Nanobody substitutions against a Bacteroidales RhuM protein

Target, RhuM protein from Bacteroidales (possibly a single domain of it): MKRGIIIIENKTVSVTGNEVWMTATEIAGLFHAGVPAVNAAIKAVRKSDVLNDYEVCRYMRLENGLHADVYALEIIIPIAFRLNTYCTHVFRRWWKTEKYGRKL

Starting binder, a nanobody (VHH) of 118 residues: QVQLQESGGGLVQPGGSLRLSCAASGSPFRILARGWYRQVPGKERELVATIFSVGATDFADSARGRFTISRGNAKNTVYLQMNNLKPEDTAVYYCWSILFGGGLTETWGQGTQVTVSS

This is the structural model for those sequences.
């Protein structure tokens, strides 16, 4: 199954496909953050979560043949509000400002 | 096809409080977040508060510490509790939600006027 991804590029945020599922490593690459920081943020977001875990987290075989936990937008988006990097700043600004567009 | 309806706006003196309500109806898509924007005539809209589907919240600097955002028991209603109101909080407040399904889609309410005047 081909997973959708989030792209942050030159102050623009976009999402591909109908479903986004990203590993912690992919989220770390997205936000230019360390994997340990991303894992801590995931734990924090999930502790406040009242949603069913299968709706927002799955165990999936990746293109490289390895299996990993992947996380949906419901988890990824709040992570941008817990980490402090250039890329999360761009994301939060996009989120808060209509004129940067939230169109896909 | 989510529809949003605000209530609770009005006239209040500085230092006072208001609670805005936003009821959602229709079949929910994957709602990623709900929240409140405000707009002063002639200015761009400002995102004031967000509550994510997972329960986490975020606020504009101008609202942080004075406003809180919450969901009702059935989770189809979102509240903005606004305390220690200031004249600069005067604006039309819009309920807002963002959904994901083949892309990001935003839904807006009609707006409710909040006026803070001495």

The site was mostly helical, with contributions from nearby strands and loops. In the starting model, the binder's CDR1 met target Leu73, Glu74 and Trp95. CDR2 lay over target Val45, Asp49, Glu74, Ile77, Pro78, Phe81 and Trp95, while CDR3 reached Val15, Asn18, Leu73, Trp94, Trp95, Arg102 and Leu104. The nanobody framework touched target Lys96 and Glu98. Residues are numbered sequentially along each chain, without an antibody numbering scheme.

All structures and outcomes here were computational predictions, and none came from an assay. Every substitution was made in the binder, and each variant was compared with the baseline, meaning the best design up to that point.

Against the target, the S53G variant was predicted to perform far worse than the baseline. Ser53 in CDR2 had only grazed target Glu74, and the glycine variant could not be placed reliably. So light a contact hardly explained the loss, though glycine's extra backbone freedom may have loosened the loop.

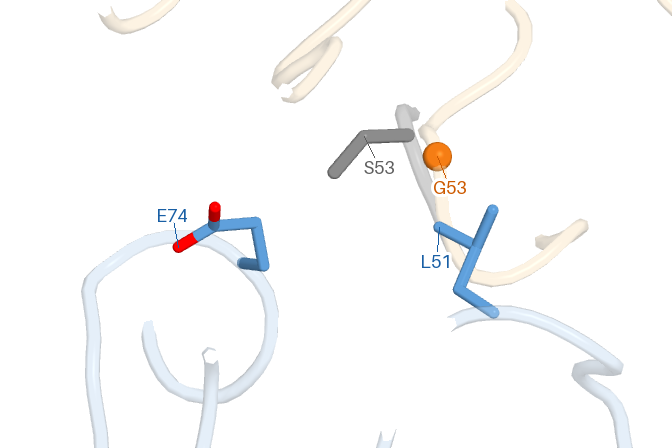
S53G near target Leu51 and Glu74, with the old side chain in gray, the new one in orange and target residues in blue. Each close-up shows one of several predicted models, with close polar atoms joined by dashes; the description keeps to bonds found in a majority of the models.

Predicted binding with T50S worsened sharply. Thr50 in CDR2 had made glancing contact with target Trp95, and with serine the model settled on no dependable complex. Serine keeps the hydroxyl but lacks the methyl group, so threonine's branched shape may have mattered more than its slight contact suggested.

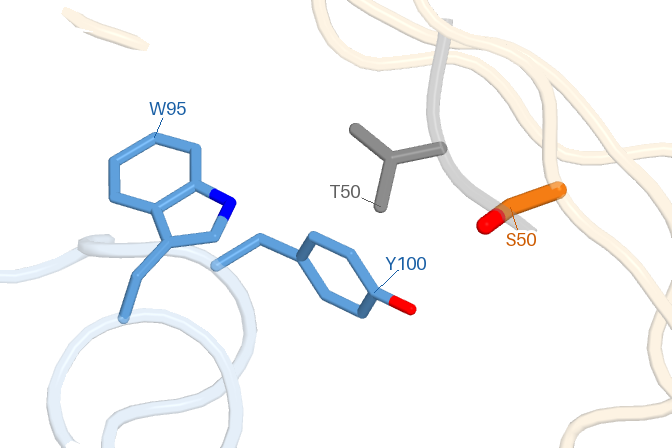
T50S with target Trp95 and Tyr100.

L32D greatly weakened predicted affinity for the target. Leu32 in CDR1 had rested against target Leu73 and Glu74, whereas the variant's binding mode was uncertain. Aspartate would have removed hydrophobic surface and put a negative charge beside Glu74, both plausible penalties.

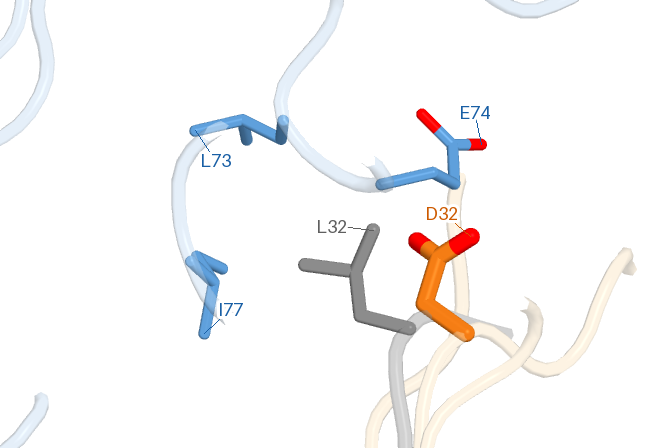
L32D, overlaid on the earlier design's pose, with target Leu73, Glu74 and Ile77.

The D58T variant fared far worse than the baseline in the predictions. Asp58 in CDR2 had lain against target Phe81, and no trustworthy arrangement emerged with threonine. Contact with an aromatic ring gave no obvious reason to need a carboxylate, so the result remained unexplained.

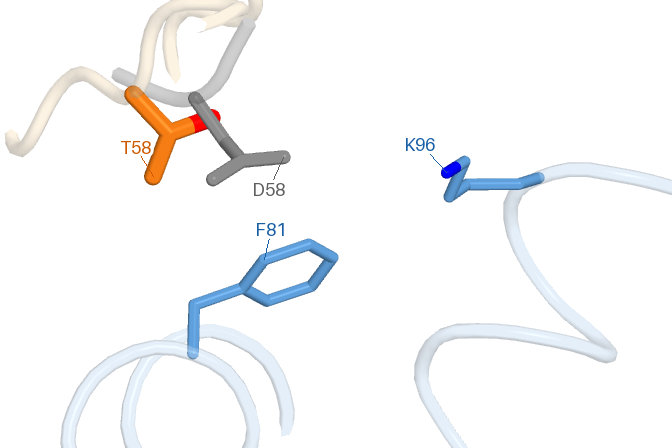
D58T with target Phe81 and Lys96.

Modelled binding with L104Y worsened. The binder's Leu104, in CDR3, had packed against target Trp94 and the target's own Leu104. The tyrosine variant had no well-defined placement, but its polar hydroxyl may have been a poor match for those nonpolar neighbors.

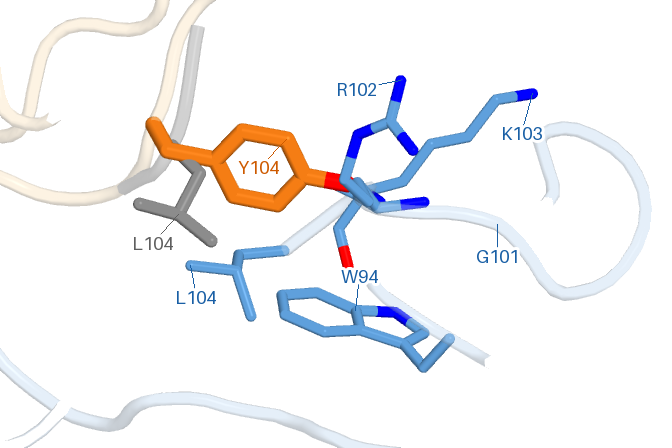
L104Y, overlaid on the earlier design's pose, with target Trp94, Arg102, Lys103 and Leu104.

L104D cut predicted affinity severely. It replaced the same leucine, and again the complex could not be modelled with confidence. A short, charged side chain would have covered little of target Trp94 and Leu104 and been costly to strip of water, which may explain why it fell further than tyrosine.

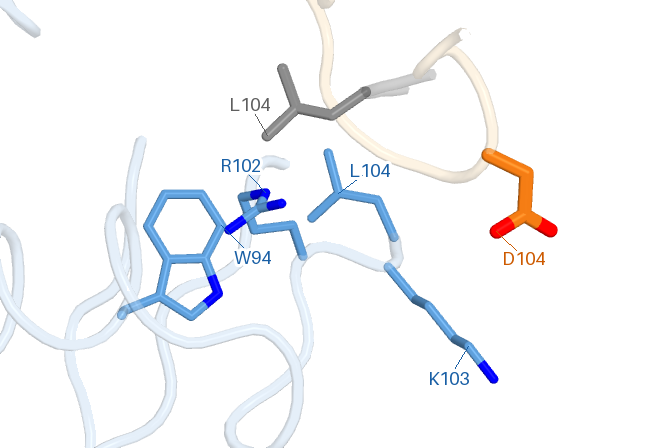
L104D, overlaid on the earlier design's pose, with target Trp94, Arg102, Lys103 and Leu104.

The T105V variant was predicted to perform on par with the baseline. Neither threonine nor valine at this CDR3 position kept up contact with the target. Exchanging a hydroxyl for a methyl of similar size apparently mattered little away from the interface, and Thr105 was kept.

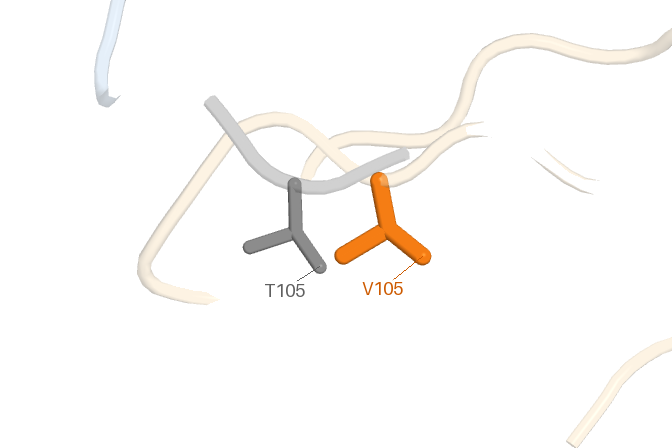
T105V, with no target residue near enough to be drawn.

Computed binding with A33F deteriorated badly. Ala33 in CDR1 had sat directly against target Trp95, and the phenylalanine variant found no convincing fit. The small methyl group probably left room for the tryptophan that a phenyl ring would have taken up.

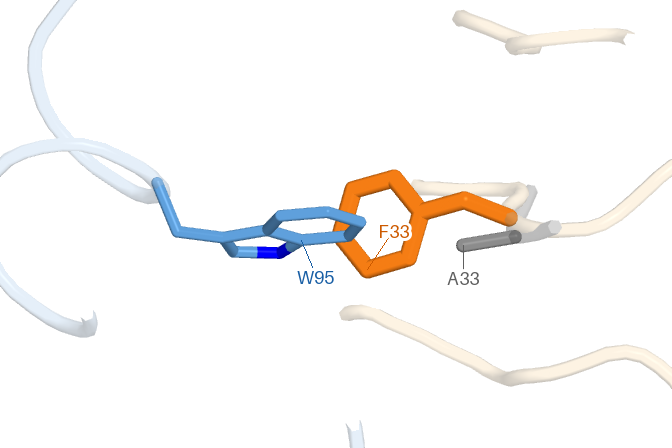
A33F, overlaid on the earlier design's pose, with target Trp95.

T50M lowered expected affinity by a wide margin. Threonine's light touch on target Trp95 gave way to an unresolved binding mode. With both the smaller serine and the longer methionine doing poorly, position 50 seemed to need a compact, branched side chain.

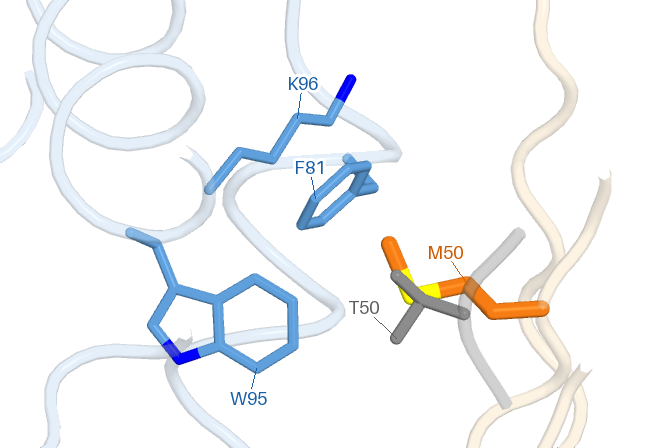
T50M with target Phe81, Trp95 and Lys96.

In the models, the F59Y variant performed worse than the baseline. Phe59 in CDR2 had no persistent contact with the target, yet adding a hydroxyl left the complex poorly defined. The contacts did not account for this, and any effect was presumably indirect.

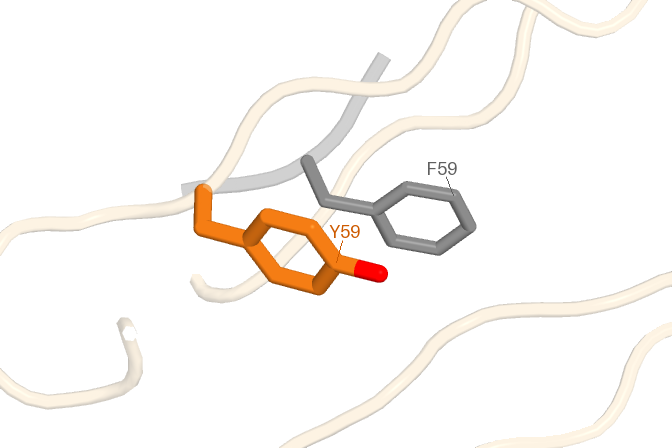
F59Y, with no target residue in drawing range.

Predicted binding with A56M improved. Ala56 in CDR2 had merely brushed target Ser48, whereas methionine packed against target Pro78 and Arg82. Its long, flexible, nonpolar side chain probably covered helical surface that alanine could not reach. The A56M design became the baseline.

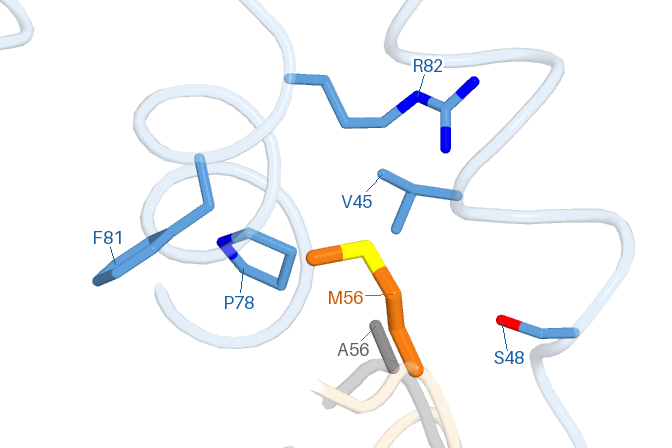
A56M with target Ser48, Pro78, Phe81 and Arg82.

L32K markedly weakened computed affinity. In the new baseline, Leu32 touched target Ile77 as well as Leu73 and Glu74, and the lysine variant gave no reliable complex. A positive charge might have paired with Glu74, but it did no apparent good, suggesting that leucine's nonpolar packing mattered more.

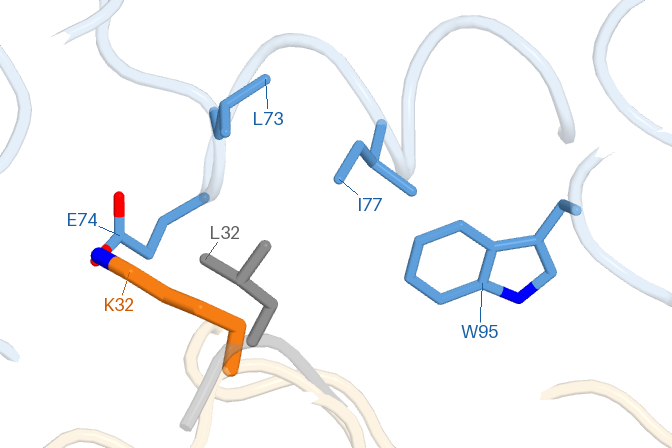
L32K, overlaid on the earlier design's pose, with target Leu73, Glu74, Ile77 and Trp95.

The F52W variant was predicted to do far worse than the baseline. Phe52 in CDR2 had nestled among target Ile77, Pro78, Phe81 and Trp95, while the position of the tryptophan variant was uncertain. The larger indole ring was probably too bulky for a hydrophobic pocket that phenylalanine already filled.

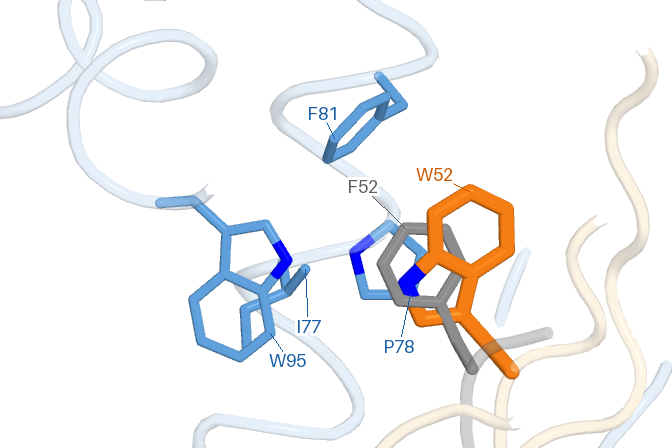
F52W with target Ile77, Pro78, Phe81 and Trp95.

Modelled binding with L32M worsened steeply. Leucine's packing against target Leu73, Glu74 and Ile77 was replaced by no dependable arrangement. Methionine is nonpolar and of similar size, so hydrophobicity alone was apparently insufficient. Together with the aspartate and lysine variants, this pointed to a need for leucine's branched shape.

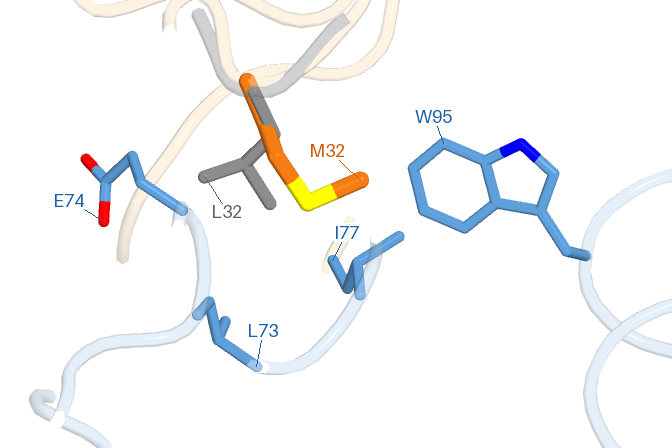
L32M, overlaid on the earlier design's pose, with target Leu73, Glu74, Ile77 and Trp95.

V54L left predicted affinity about where it was. Leucine at this CDR2 position kept valine's backbone hydrogen bond with target Asp49 and its packing against Asp49 and Glu74. It traded target Val45 for Ile75 and gave up a backbone hydrogen bond to Ser48. Elsewhere, binder Lys75 gained a salt bridge with target Asp49, and binder Phe100 lost touch with target Val20. The changes seemed to cancel, and Val54 stayed.

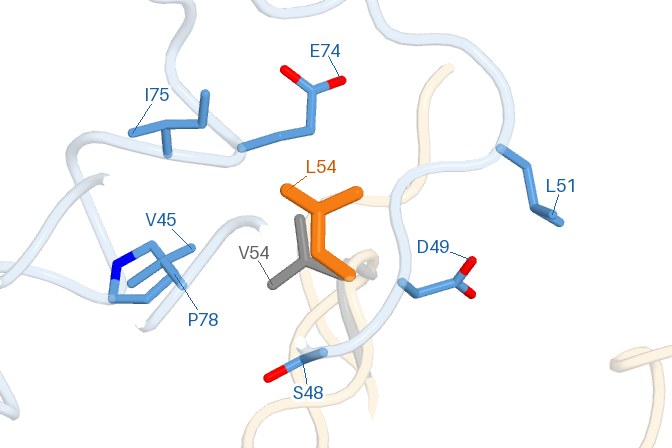
V54L with target Val45, Ser48, Asp49, Glu74 and Ile75.

Against the target, the I98F variant was predicted to outperform the baseline. Ile98 in CDR3 had packed only against target Trp95, while phenylalanine also reached Trp94 and Lys99. Binder Tyr37 gained a hydrogen bond to target Lys99, and binder Thr50 now packed against and hydrogen bonded to Trp95, although binder Leu104 lost contact with Trp94. The broad ring probably suited the adjacent tryptophans and helped seat the surrounding residues. The baseline became A56M+I98F.

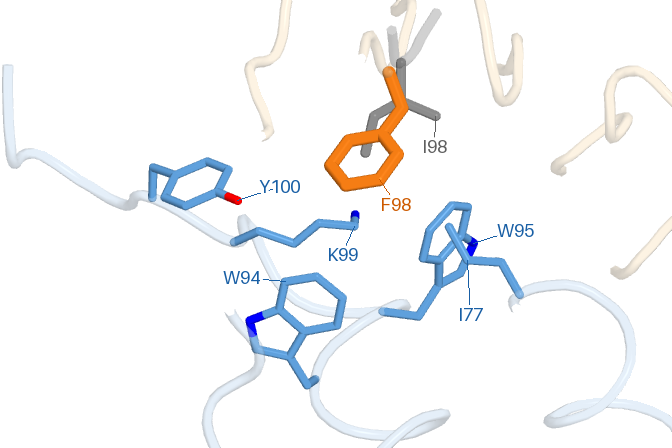
I98F with target Trp94, Trp95 and Lys99.

Computed binding with L104I worsened. Binder Leu104 now lay against target Val15 and Tyr100, and isoleucine kept only Val15. Binder Trp108 picked up contact with Tyr100, but the hydrogen bonds from binder Tyr37 to target Lys99 and from binder Thr50 to target Trp95 disappeared. Branching closer to the backbone may have shifted CDR3 enough to disturb them.

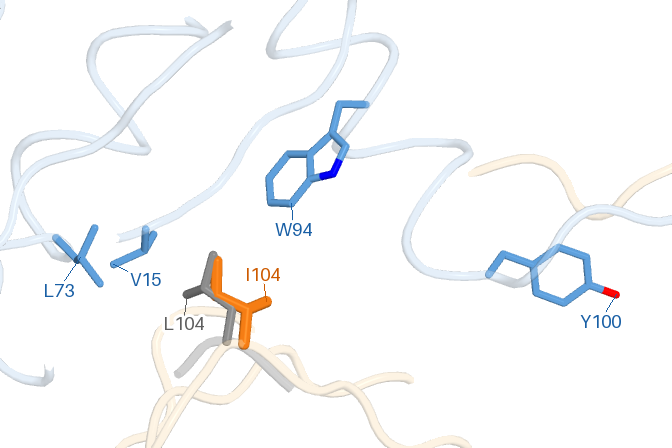
L104I with target Val15, Leu73, Trp94 and Tyr100.

L104F left expected affinity essentially unchanged. Phenylalanine kept leucine's contact with target Val15, let go of Tyr100, and spread over Val13, Ser14, Leu73 and Trp94. The wider contact brought no clear gain, so Leu104 was retained. The position seemed to accept a nonpolar ring, which was consistent with tyrosine's hydroxyl being the earlier problem, though that variant had a different baseline.

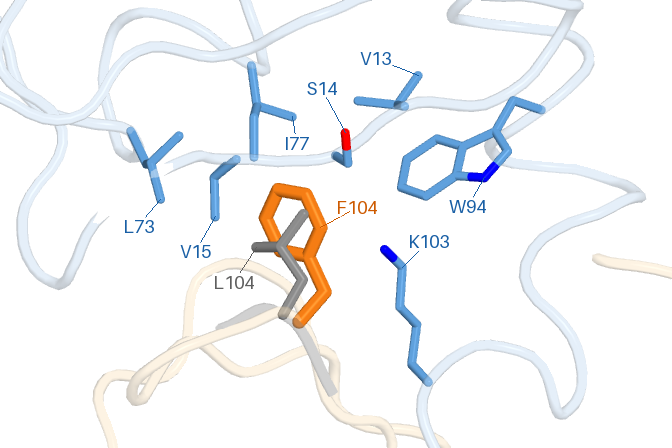
L104F with target Val13, Ser14, Val15, Leu73 and Trp94.

The M56A variant was predicted to perform far worse than the baseline. Met56 had been packing against target Pro78, Phe81 and Arg82, and the restored alanine made no lasting contact. The salt bridge between binder Glu106 and target Lys99 was also lost. The reversion indicated that methionine's reach still mattered with Phe98 present, and Met56 was kept.

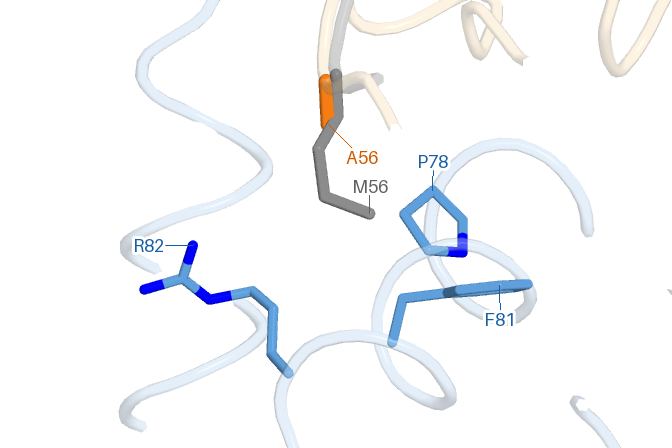
M56A with target Pro78, Phe81 and Arg82.

The best design overall was A56M+I98F, which had a confidently modelled interface and was predicted to bind far better than the starting nanobody.

Final sequence: QVQLQESGGGLVQPGGSLRLSCAASGSPFRILARGWYRQVPGKERELVATIFSVGMTDFADSARGRFTISRGNAKNTVYLQMNNLKPEDTAVYYCWSFLFGGGLTETWGQGTQVTVSS

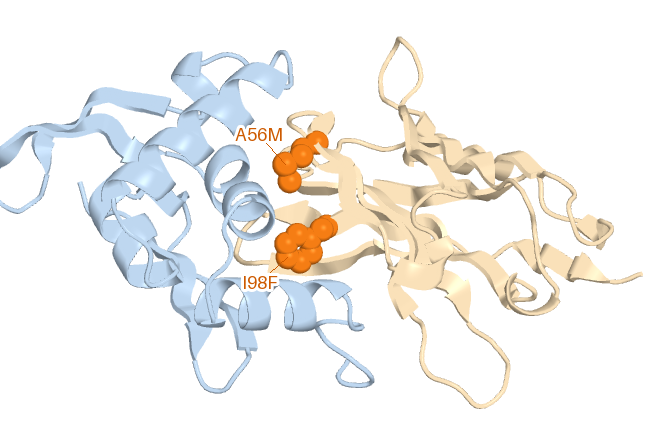
The whole final complex, with the target in pale blue, the binder in pale orange and the side chains that differ from the start as orange spheres.

The predictions favored a binder that closely covered the target's hydrophobic surface around Trp95 and along the helix from Leu73 to Arg82. In the binder, that meant an aromatic Phe98 against target Trp94 and Trp95, and a long, nonpolar Met56 across target Pro78, Phe81 and Arg82. It also meant closely matched sizes, with Phe52 in the pocket beside target Ile77, a small Ala33 and a compact Thr50 at Trp95, and a branched Leu32 against Leu73 and Glu74.

Polar contacts accompanied this packing in the final model. Binder Arg30 paired with target Glu74, binder Glu106 and Tyr37 engaged target Lys99, and the backbone of binder Val54 bonded to target Asp49. The side chains at 30, 37 and 106 were never varied, so their contributions remained unknown, as did the cost of binder Arg45 lying near the like charge of target Arg102.

The models tolerated valine or leucine at binder position 54, leucine or phenylalanine at 104, and threonine or valine at 105. They disfavored extra bulk at 33 and 52, a smaller or longer residue at 50, charge or methionine at 32, alanine at 56, and aspartate, tyrosine or isoleucine at 104. They also favored leaving binder Ser53, Asp58 and Phe59 in place, even though the contacts did not show why.